# Designing a minibinder for a bacterial DUF1572 protein

The target is a bacterial protein containing a DUF1572 domain, and the sequence used here may be just one domain of it. The site is mostly helical, bringing together a stretch near the N-terminus and another much later in the chain.

Target sequence: MEKTTDKEFLNECKNRINSSFQRLYHCLEQLDDKQIWWRPNDKMNSIGILITHTCGAFRQWTITIMNNEEDVRDRPEEFLDDSKINKQELLQLATKLKSDFITAINNLDSSRLTEQRRIQGYDTTLMSAIFRALTHVEGHVGQVVLLTRIQLDHNYKIFWTPQTDEQRAERKNKH

Starting binder, 63 residues: NPDYEEPIKALMRLLILAVAEGNDDMIKFAADTMAEFGSEKGKKFKEYIAQGKTPEEALKLIQ

Predicted starting complex, target first:
């Protein structure tokens, strides 16, 4: 691409979705179907609802726009308690979403990053829409982690990533 | 208590690179989004630009 900073932005987008979904998969690996659809009360979302909502919103804000596709999102259905969707189906939904996003990023002409879009009643750029959608995913994954830890308590296995020598040195220096 | 700490770090890296490259659209995006997420550095950068500083001057002042 012509500008280095446009490429850095696109690479950051891929890194952030990968990081978010690694944490999501880590939670789902430890849960059964009952725990995935458990709700703290009737006014709060289950992990299953959070994942369905996250995937739908993220596709609407990113993939659909990058690919110039028709928006077919069904927002009311995303918030229904749907016990027909099991853990494997949710993993498949999330994996396909991530794969489609990475493909869309890899195919995106970076000159489109400044493209003006009208989304949810306000004007924004494509790059801002993508970045905000990633932040939204990160927030919902945090909620998934919380609900997972509430249910598993001391049985929750901490997410672990191999450290580089640089990462280890940086952490020691930060206190 | 921000969930925004990592996004803000990424935006700051992008801002530094964008100033060096002269990528005005990325400069505006990074600074605006940093400020929106509550970054004091982002807010100060925008204030300096509004005062007439160049992006290079503003970046130097917030570091």
């Amino acid at each position: 691409m012509e500008k280095t900073t446009d490429k850095e932005f696109l690479n950051e987008c891929k890194n952030r979705i990968n990081s978010s979904f690694q944490r999501l998969y880590h939670c789902l690996e430890q849960l059964d179907d009952k725990q995935i659809w458990w709700r703290p009360n009737d006014k709060m979302n289950s992990i299953g609802i959070l994942i369905t909502h996250t995937c739908g919103a993220f596709r609407q804000w990113t993939i659909t726009i990058m690919n110039n596709e028709e928006d077919v999102r069904d927002r009311p259905e995303e918030f229904l308690d749907d016990s027909k969707i099991n853990k494997q189906e949710l993993l498949q939904l999330a994996t396909k979403l991530k794969s489609d996003f990475i493909t869309a990023i890899n195919n995106l002409d970076s000159s489109r990053l400044t493209e003006q879009r009208r989304i949810q009643g306000y004007d924004t750029t494509l790059m801002s829409a993508i970045f905000r959608a990633l932040t939204h995913v990160e927030g919902h994954v945090g909620q998934v982690v919380l609900l997972t830890r509430i249910q598993l308590d001391h049985n929750y296995k901490i997410f672990w990533t191999p450290q580089t020598d640089e990462q280890r040195a940086e952490r020691k220096n930060k206190h | 208590n921000p969930d925004y700490e990592e996004p803000i770090k990424a935006l700051m890296r992008l801002l530094i690179l964008a100033v060096a490259e002269g990528n005005d659209d990325m400069i505006k995006f990074a600074a605006d989004t940093m400020a929106e997420f509550g970054s004091e550095k982002g807010k100060k950068f925008k204030e300096y630009i509004a005062q007439g500083k160049t992006p290079e001057e503003a970046l130097k002042l917030i570091q």

The binder meets the site with its first two helices and the loop between them. All structures and binding effects here come from computation, not measurement. Each design makes one change to the best design so far and is compared with it, beginning with the starting binder.

## P7A

Can I order P7A without worrying about losing binding? No, binding is predicted to drop. Pro7, in the binder's first helix, rests against target Arg16 and Phe131. Alanine keeps only the Phe131 contact, which suggests that the proline ring fills this spot better than a methyl group. The change is dropped.

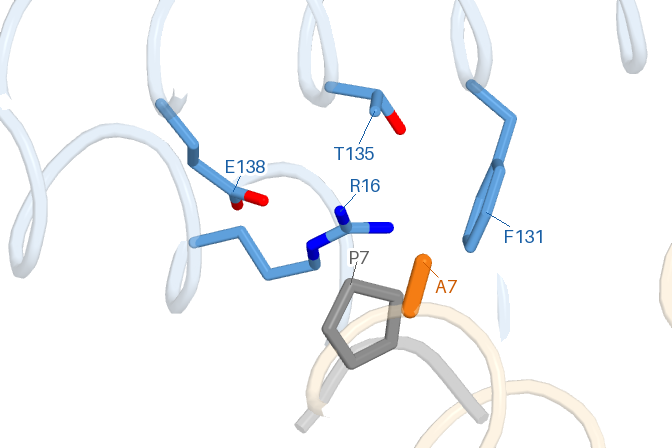
P7A near target Arg16, Phe131, Thr135 and Glu138, with the old side chain gray, the new one orange and target residues blue. In every panel, a dashed line is a polar contact in that particular model; the text counts only contacts that most of the models share.

## P7L

After P7L, does the binder hold the target more or less avidly? Much less avidly, the prediction says. With leucine replacing the ring against target Arg16 and Phe131, no reliable bound arrangement emerges. Since a smaller and a larger side chain both do worse, proline's compact shape or backbone constraint probably matters. Pro7 stays.

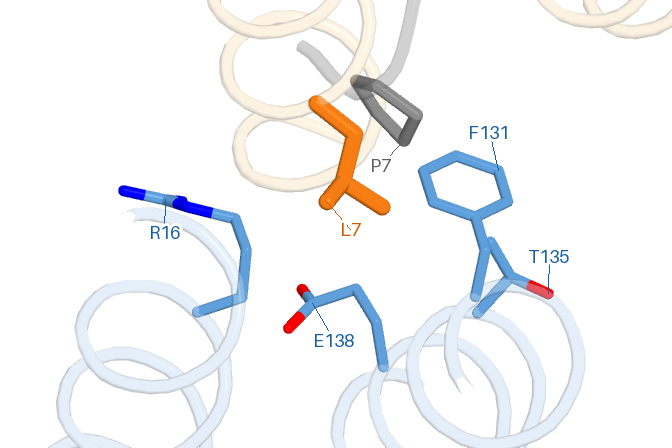
P7L beside target Arg16, Phe131, Thr135 and Glu138.

## N23S

Does the N23S variant gain or lose affinity for the target? It loses predicted affinity. Asn23, in the binder's loop, hydrogen-bonds to target Thr5 and Asp6. With serine, the binder's placement becomes uncertain. Serine is also polar, but may be too short to reach both partners, so Asn23 is retained.

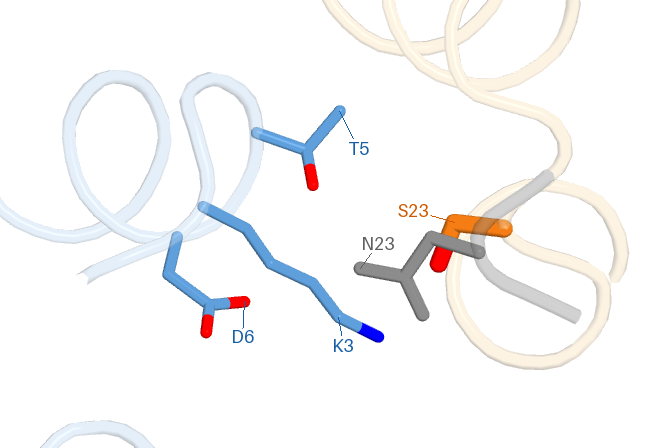
N23S with target Lys3, Thr5 and Asp6.

## A18T

Does A18T make the binder stick better to the target? No, it makes modelled binding far worse. Ala18, in the binder's first helix, only grazes target Thr5, and the threonine version has no convincing pose. A branched side chain may crowd this position, and threonine also suits helices less well. The change is discarded.

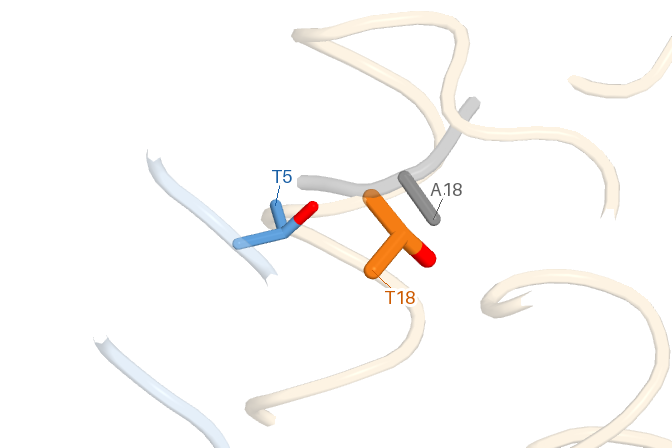
A18T next to target Thr5.

## N23Y

What's the verdict on N23Y? Strongly unfavourable, with much weaker predicted binding. A bulky ring replaces the loop amide that bonds to target Thr5 and Asp6, and the complex cannot be modelled with confidence. Together with serine, this suggests that the loop needs asparagine's particular reach and hydrogen-bonding geometry. Asn23 remains.

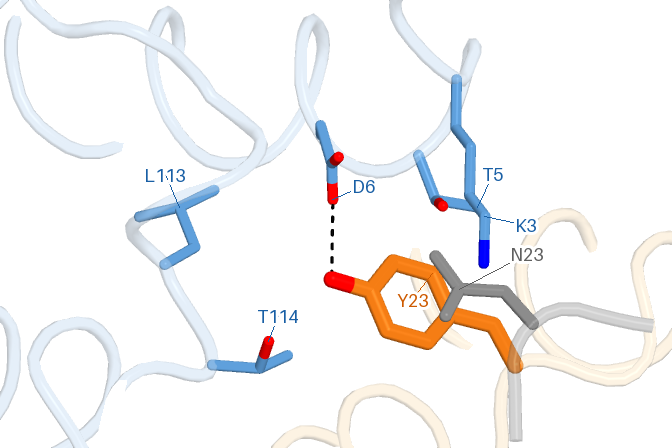
N23Y among target Lys3, Thr5, Asp6, Leu113 and Thr114.

## M26Y

Does M26Y weaken or strengthen the association with the target? It weakens it sharply in the model. Met26, in the binder's second helix, nestles against target Thr5, Phe9 and Met127. Tyrosine yields no dependable pose. A flexible methionine can probably adapt to this largely nonpolar patch where a rigid ring cannot, and Met26 is kept.

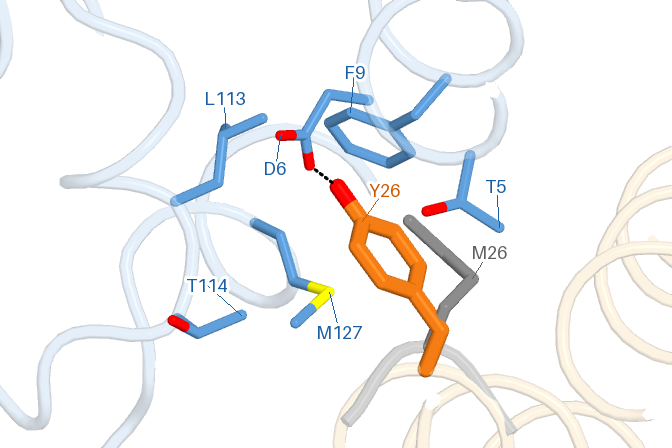
M26Y surrounded by target Thr5, Asp6, Phe9, Leu113, Thr114 and Met127.

## Y4T

Can I order Y4T without putting binding at risk? No, binding is expected to fall. Tyr4, early in the binder's first helix, lies against target Thr135. Threonine makes no consistent contact, and binder Pro7 also loses touch with target Phe131. The long aromatic side chain may help seat this end of the helix, so it stays.

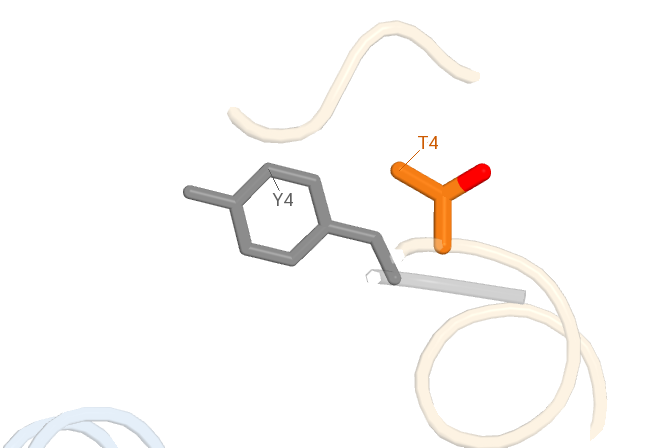
Y4T, with the old binder laid onto the new pose and no target residue close enough to be drawn.

## E36D

After E36D, does the binder bind more or less avidly? More avidly, according to the prediction. Glu36, in the binder's second helix, forms a salt bridge with target Arg132, and aspartate preserves it. The contacts do not explain the gain, though a shorter acid may give up less freedom on pairing. This becomes the best design so far.

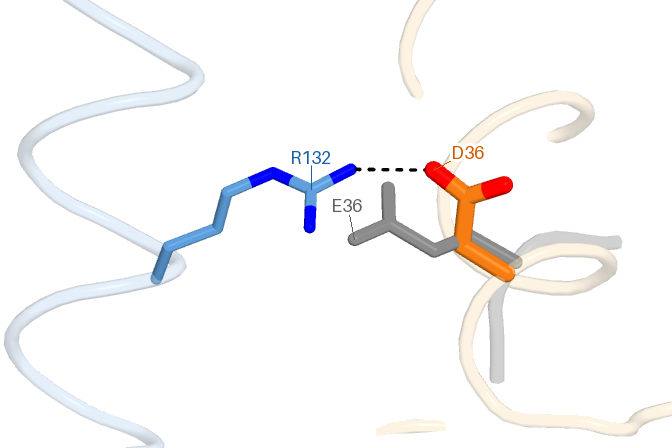
E36D facing target Arg132.

## P7A alongside E36D

With Asp36 in place, does P7A gain or lose affinity? It loses a great deal of predicted affinity. Here binder Pro7 contacts only target Phe131, and alanine does the same, so the contacts cannot account for the drop. Proline's shape or its effect on the start of the helix may again be responsible. Pro7 stays.

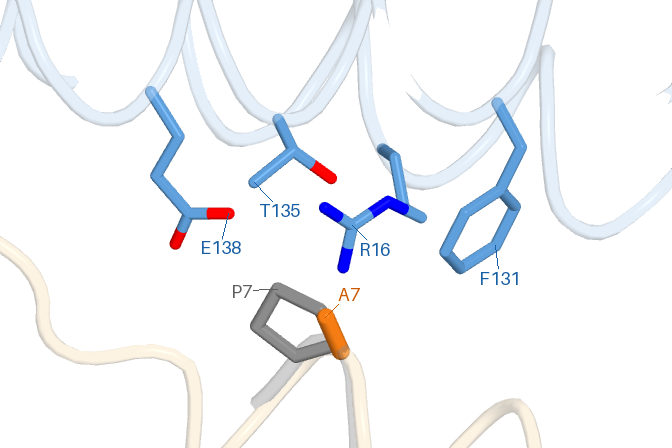
P7A in the Asp36 design, with target Arg16, Phe131, Thr135 and Glu138.

## F37R

Does F37R help the binder stick to the target? No, computed binding becomes far worse. Phe37, in the binder's second helix, lies against target Phe131 and Thr135. Arginine leaves the binding mode unresolved. It removes an aromatic ring and brings positive charge near target Arg132, either of which could hurt. The change is set aside.

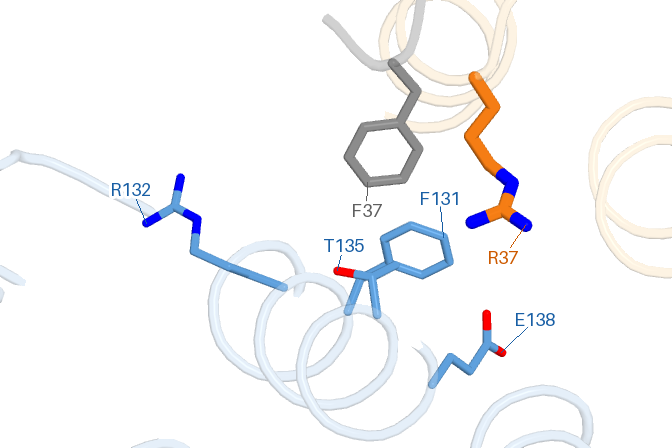
F37R near target Phe131, Arg132, Thr135 and Glu138.

## A18L

What's the verdict on A18L? Very unfavourable for predicted binding. Binder Ala18 only brushes target Thr5, yet leucine, like threonine, gives no trustworthy complex. Leucine is comfortable in helices, so lack of room is the likelier explanation for both results. Ala18 is retained.

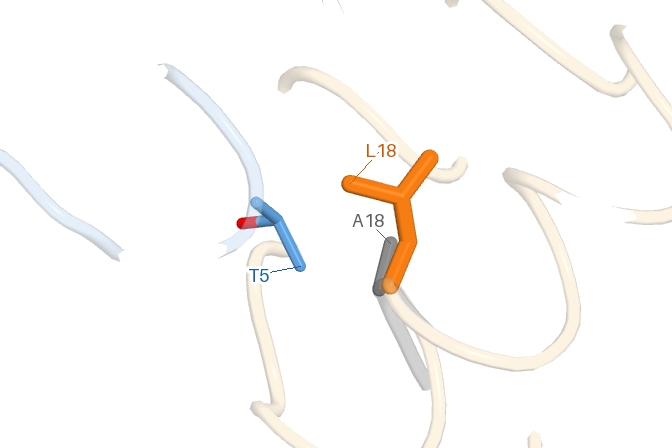
A18L beside target Thr5.

## L14V

Does L14V weaken or strengthen the association? It is predicted to weaken it greatly. Leu14, in the binder's first helix, presses against target Glu8 and Phe9. With valine, the model finds no assured placement. Valine is still hydrophobic, but being shorter and branched next to the backbone, it may fall short of that surface. Leu14 stays.

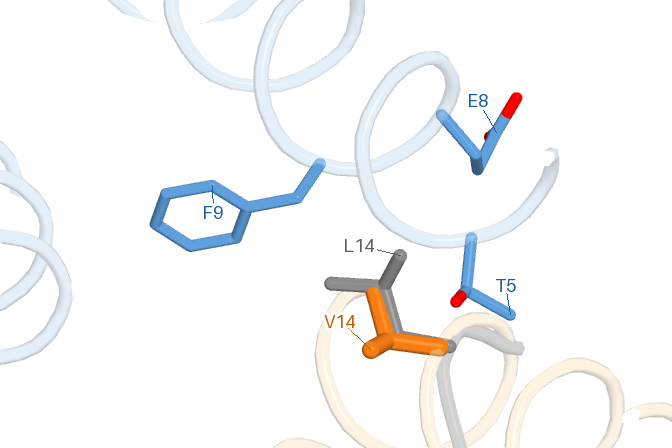
L14V with target Thr5, Glu8 and Phe9.

## E6V

Can I order E6V and count on keeping binding? No, binding is expected to drop steeply. Glu6, in the binder's first helix, has only marginal contact with target Arg16, as does valine. Elsewhere, binder Arg13 gains a salt bridge to target Glu8, while binder Tyr4 loses target Thr135. Removing a negative charge near Arg16, or shifting the helix, may outweigh the new bridge. The change is dropped.

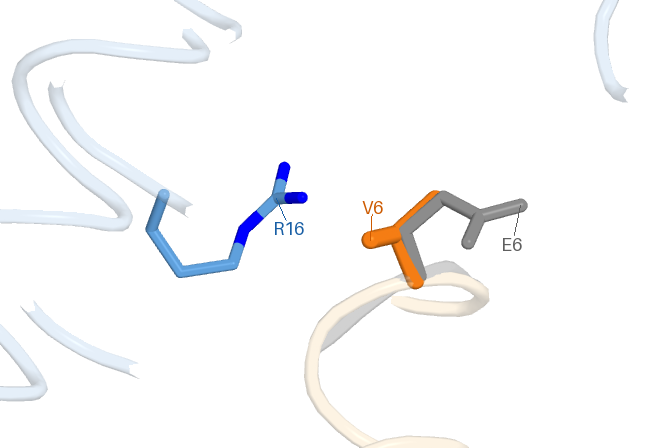
E6V near target Arg16.

## E21N

After E21N, is the target bound more or less avidly? Far less avidly in the model. Glu21, at the end of the binder's first helix, touches target Lys3, Thr4 and Thr5. It hydrogen-bonds to the backbone of both threonines and to the Thr5 side chain. Asparagine, shorter and uncharged, gives no credible pose, probably because it cannot reproduce this network. Glu21 remains.

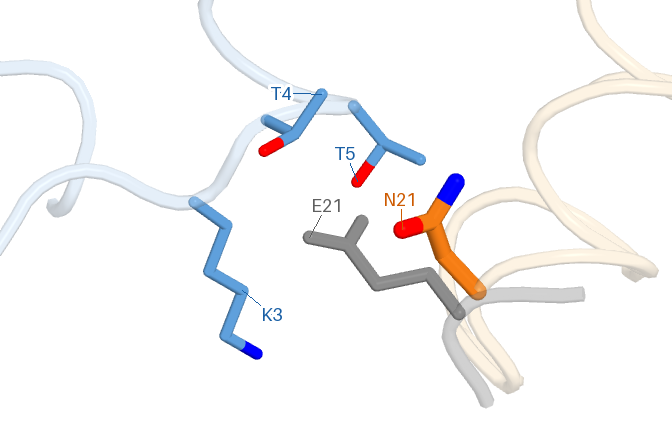
E21N with target Lys3, Thr4 and Thr5.

## A10G

Does A10G gain or lose affinity for the target? It loses heavily in predicted affinity. Ala10, in the binder's first helix, sits against target Glu12, and with glycine the bound position is unclear. Glycine removes the contacting methyl group and tends to loosen helices, so both effects may contribute. Ala10 is kept.

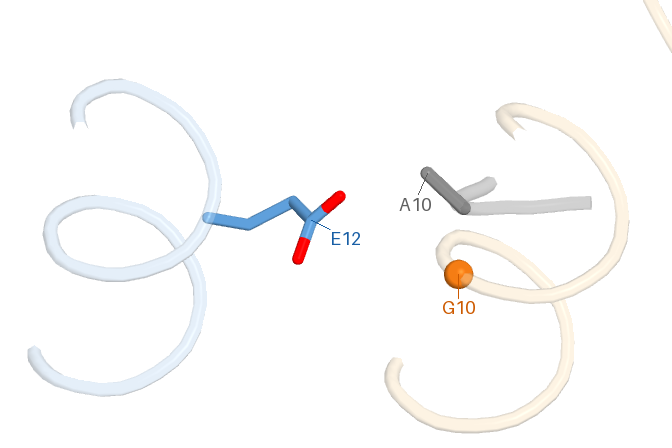
A10G opposite target Glu12.

## L17M

Does L17M make the binder stick better? Yes, it improves modelled binding. Leu17, in the binder's first helix, contacts target Glu8. Methionine keeps that contact and adds target Thr5, plausibly because its longer, unbranched chain reaches further. Binder Phe37 also picks up contact with target Arg132. The best design so far now carries E36D and L17M.

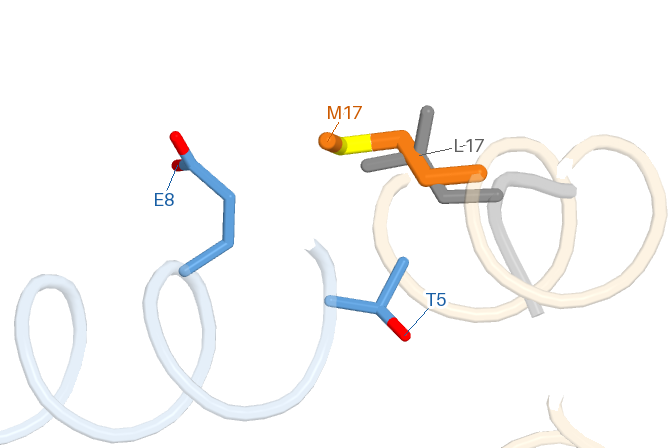
L17M against target Thr5 and Glu8.

## F37Y

What's the verdict on F37Y? Favourable: predicted binding improves. Binder Phe37 now touches target Phe131, Arg132 and Thr135. Tyrosine gives up Arg132, keeps the other two and adds a hydrogen bond to Thr135, while binder Pro7 regains target Arg16. Unlike arginine, it retains the aromatic ring while adding a polar group, which probably suits a phenylalanine and a threonine lying side by side. The change is carried forward.

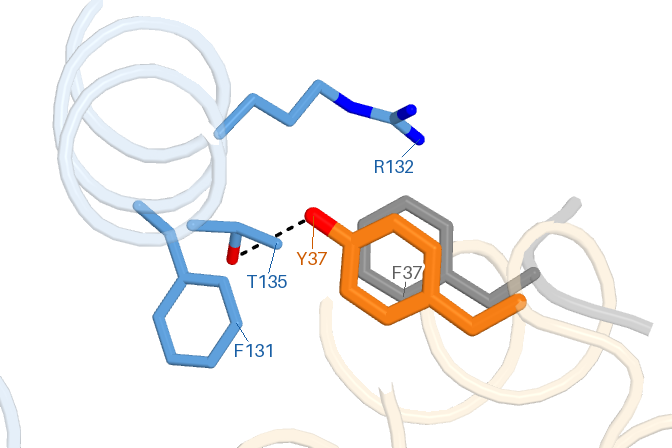
F37Y with target Phe131, Arg132 and Thr135.

## What this target wants from a binder

The best design overall combines E36D, L17M and F37Y. It is predicted to bind far better than the starting binder, with a confidently modelled interface.

Final binder: NPDYEEPIKALMRLLIMAVAEGNDDMIKFAADTMADYGSEKGKKFKEYIAQGKTPEEALKLIQ

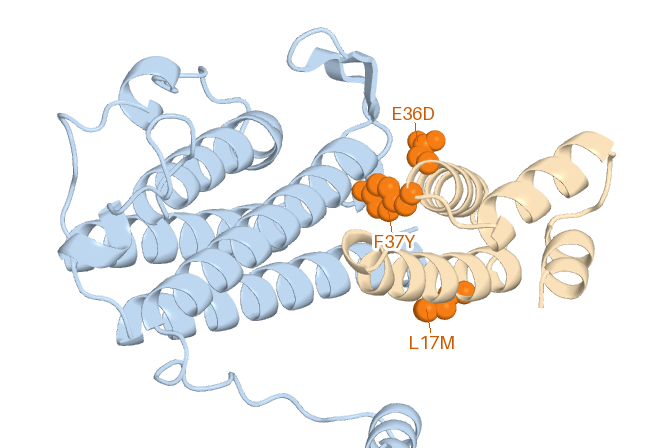
The whole final complex, with the target pale blue, the binder pale orange and the side chains that differ from the start as orange spheres.

The predictions favor a closely fitted, largely nonpolar centre over target Phe9, Met127 and Phe131. On the binder, that means leucine at 14, flexible methionine at 26 and proline at 7. Binder Leu11, Phe29 and Thr33 also cover this surface, although none was varied.

Around target Lys3 to Glu8, the predictions favor binder Glu21 and Asn23 for their hydrogen bonds, with Met17 reaching both target Thr5 and Glu8. At the other end, they favor binder Asp36 paired with target Arg132, and tyrosines at 4 and 37 against target Thr135. Binder alanines at 10 and 18 and glutamate at 6 are best left alone. Two further contacts persist but are untested: binder Arg13 with target Glu12, and binder Asp25 with target Thr114.

The predictions argue against added bulk at binder positions 7, 18, 23 and 26, and against shortening 4, 7, 10, 14, 21 or 23. They also disfavor valine at 6 and arginine at 37. The changes they reward preserve a side chain's character while adjusting its reach or adding a hydrogen bond.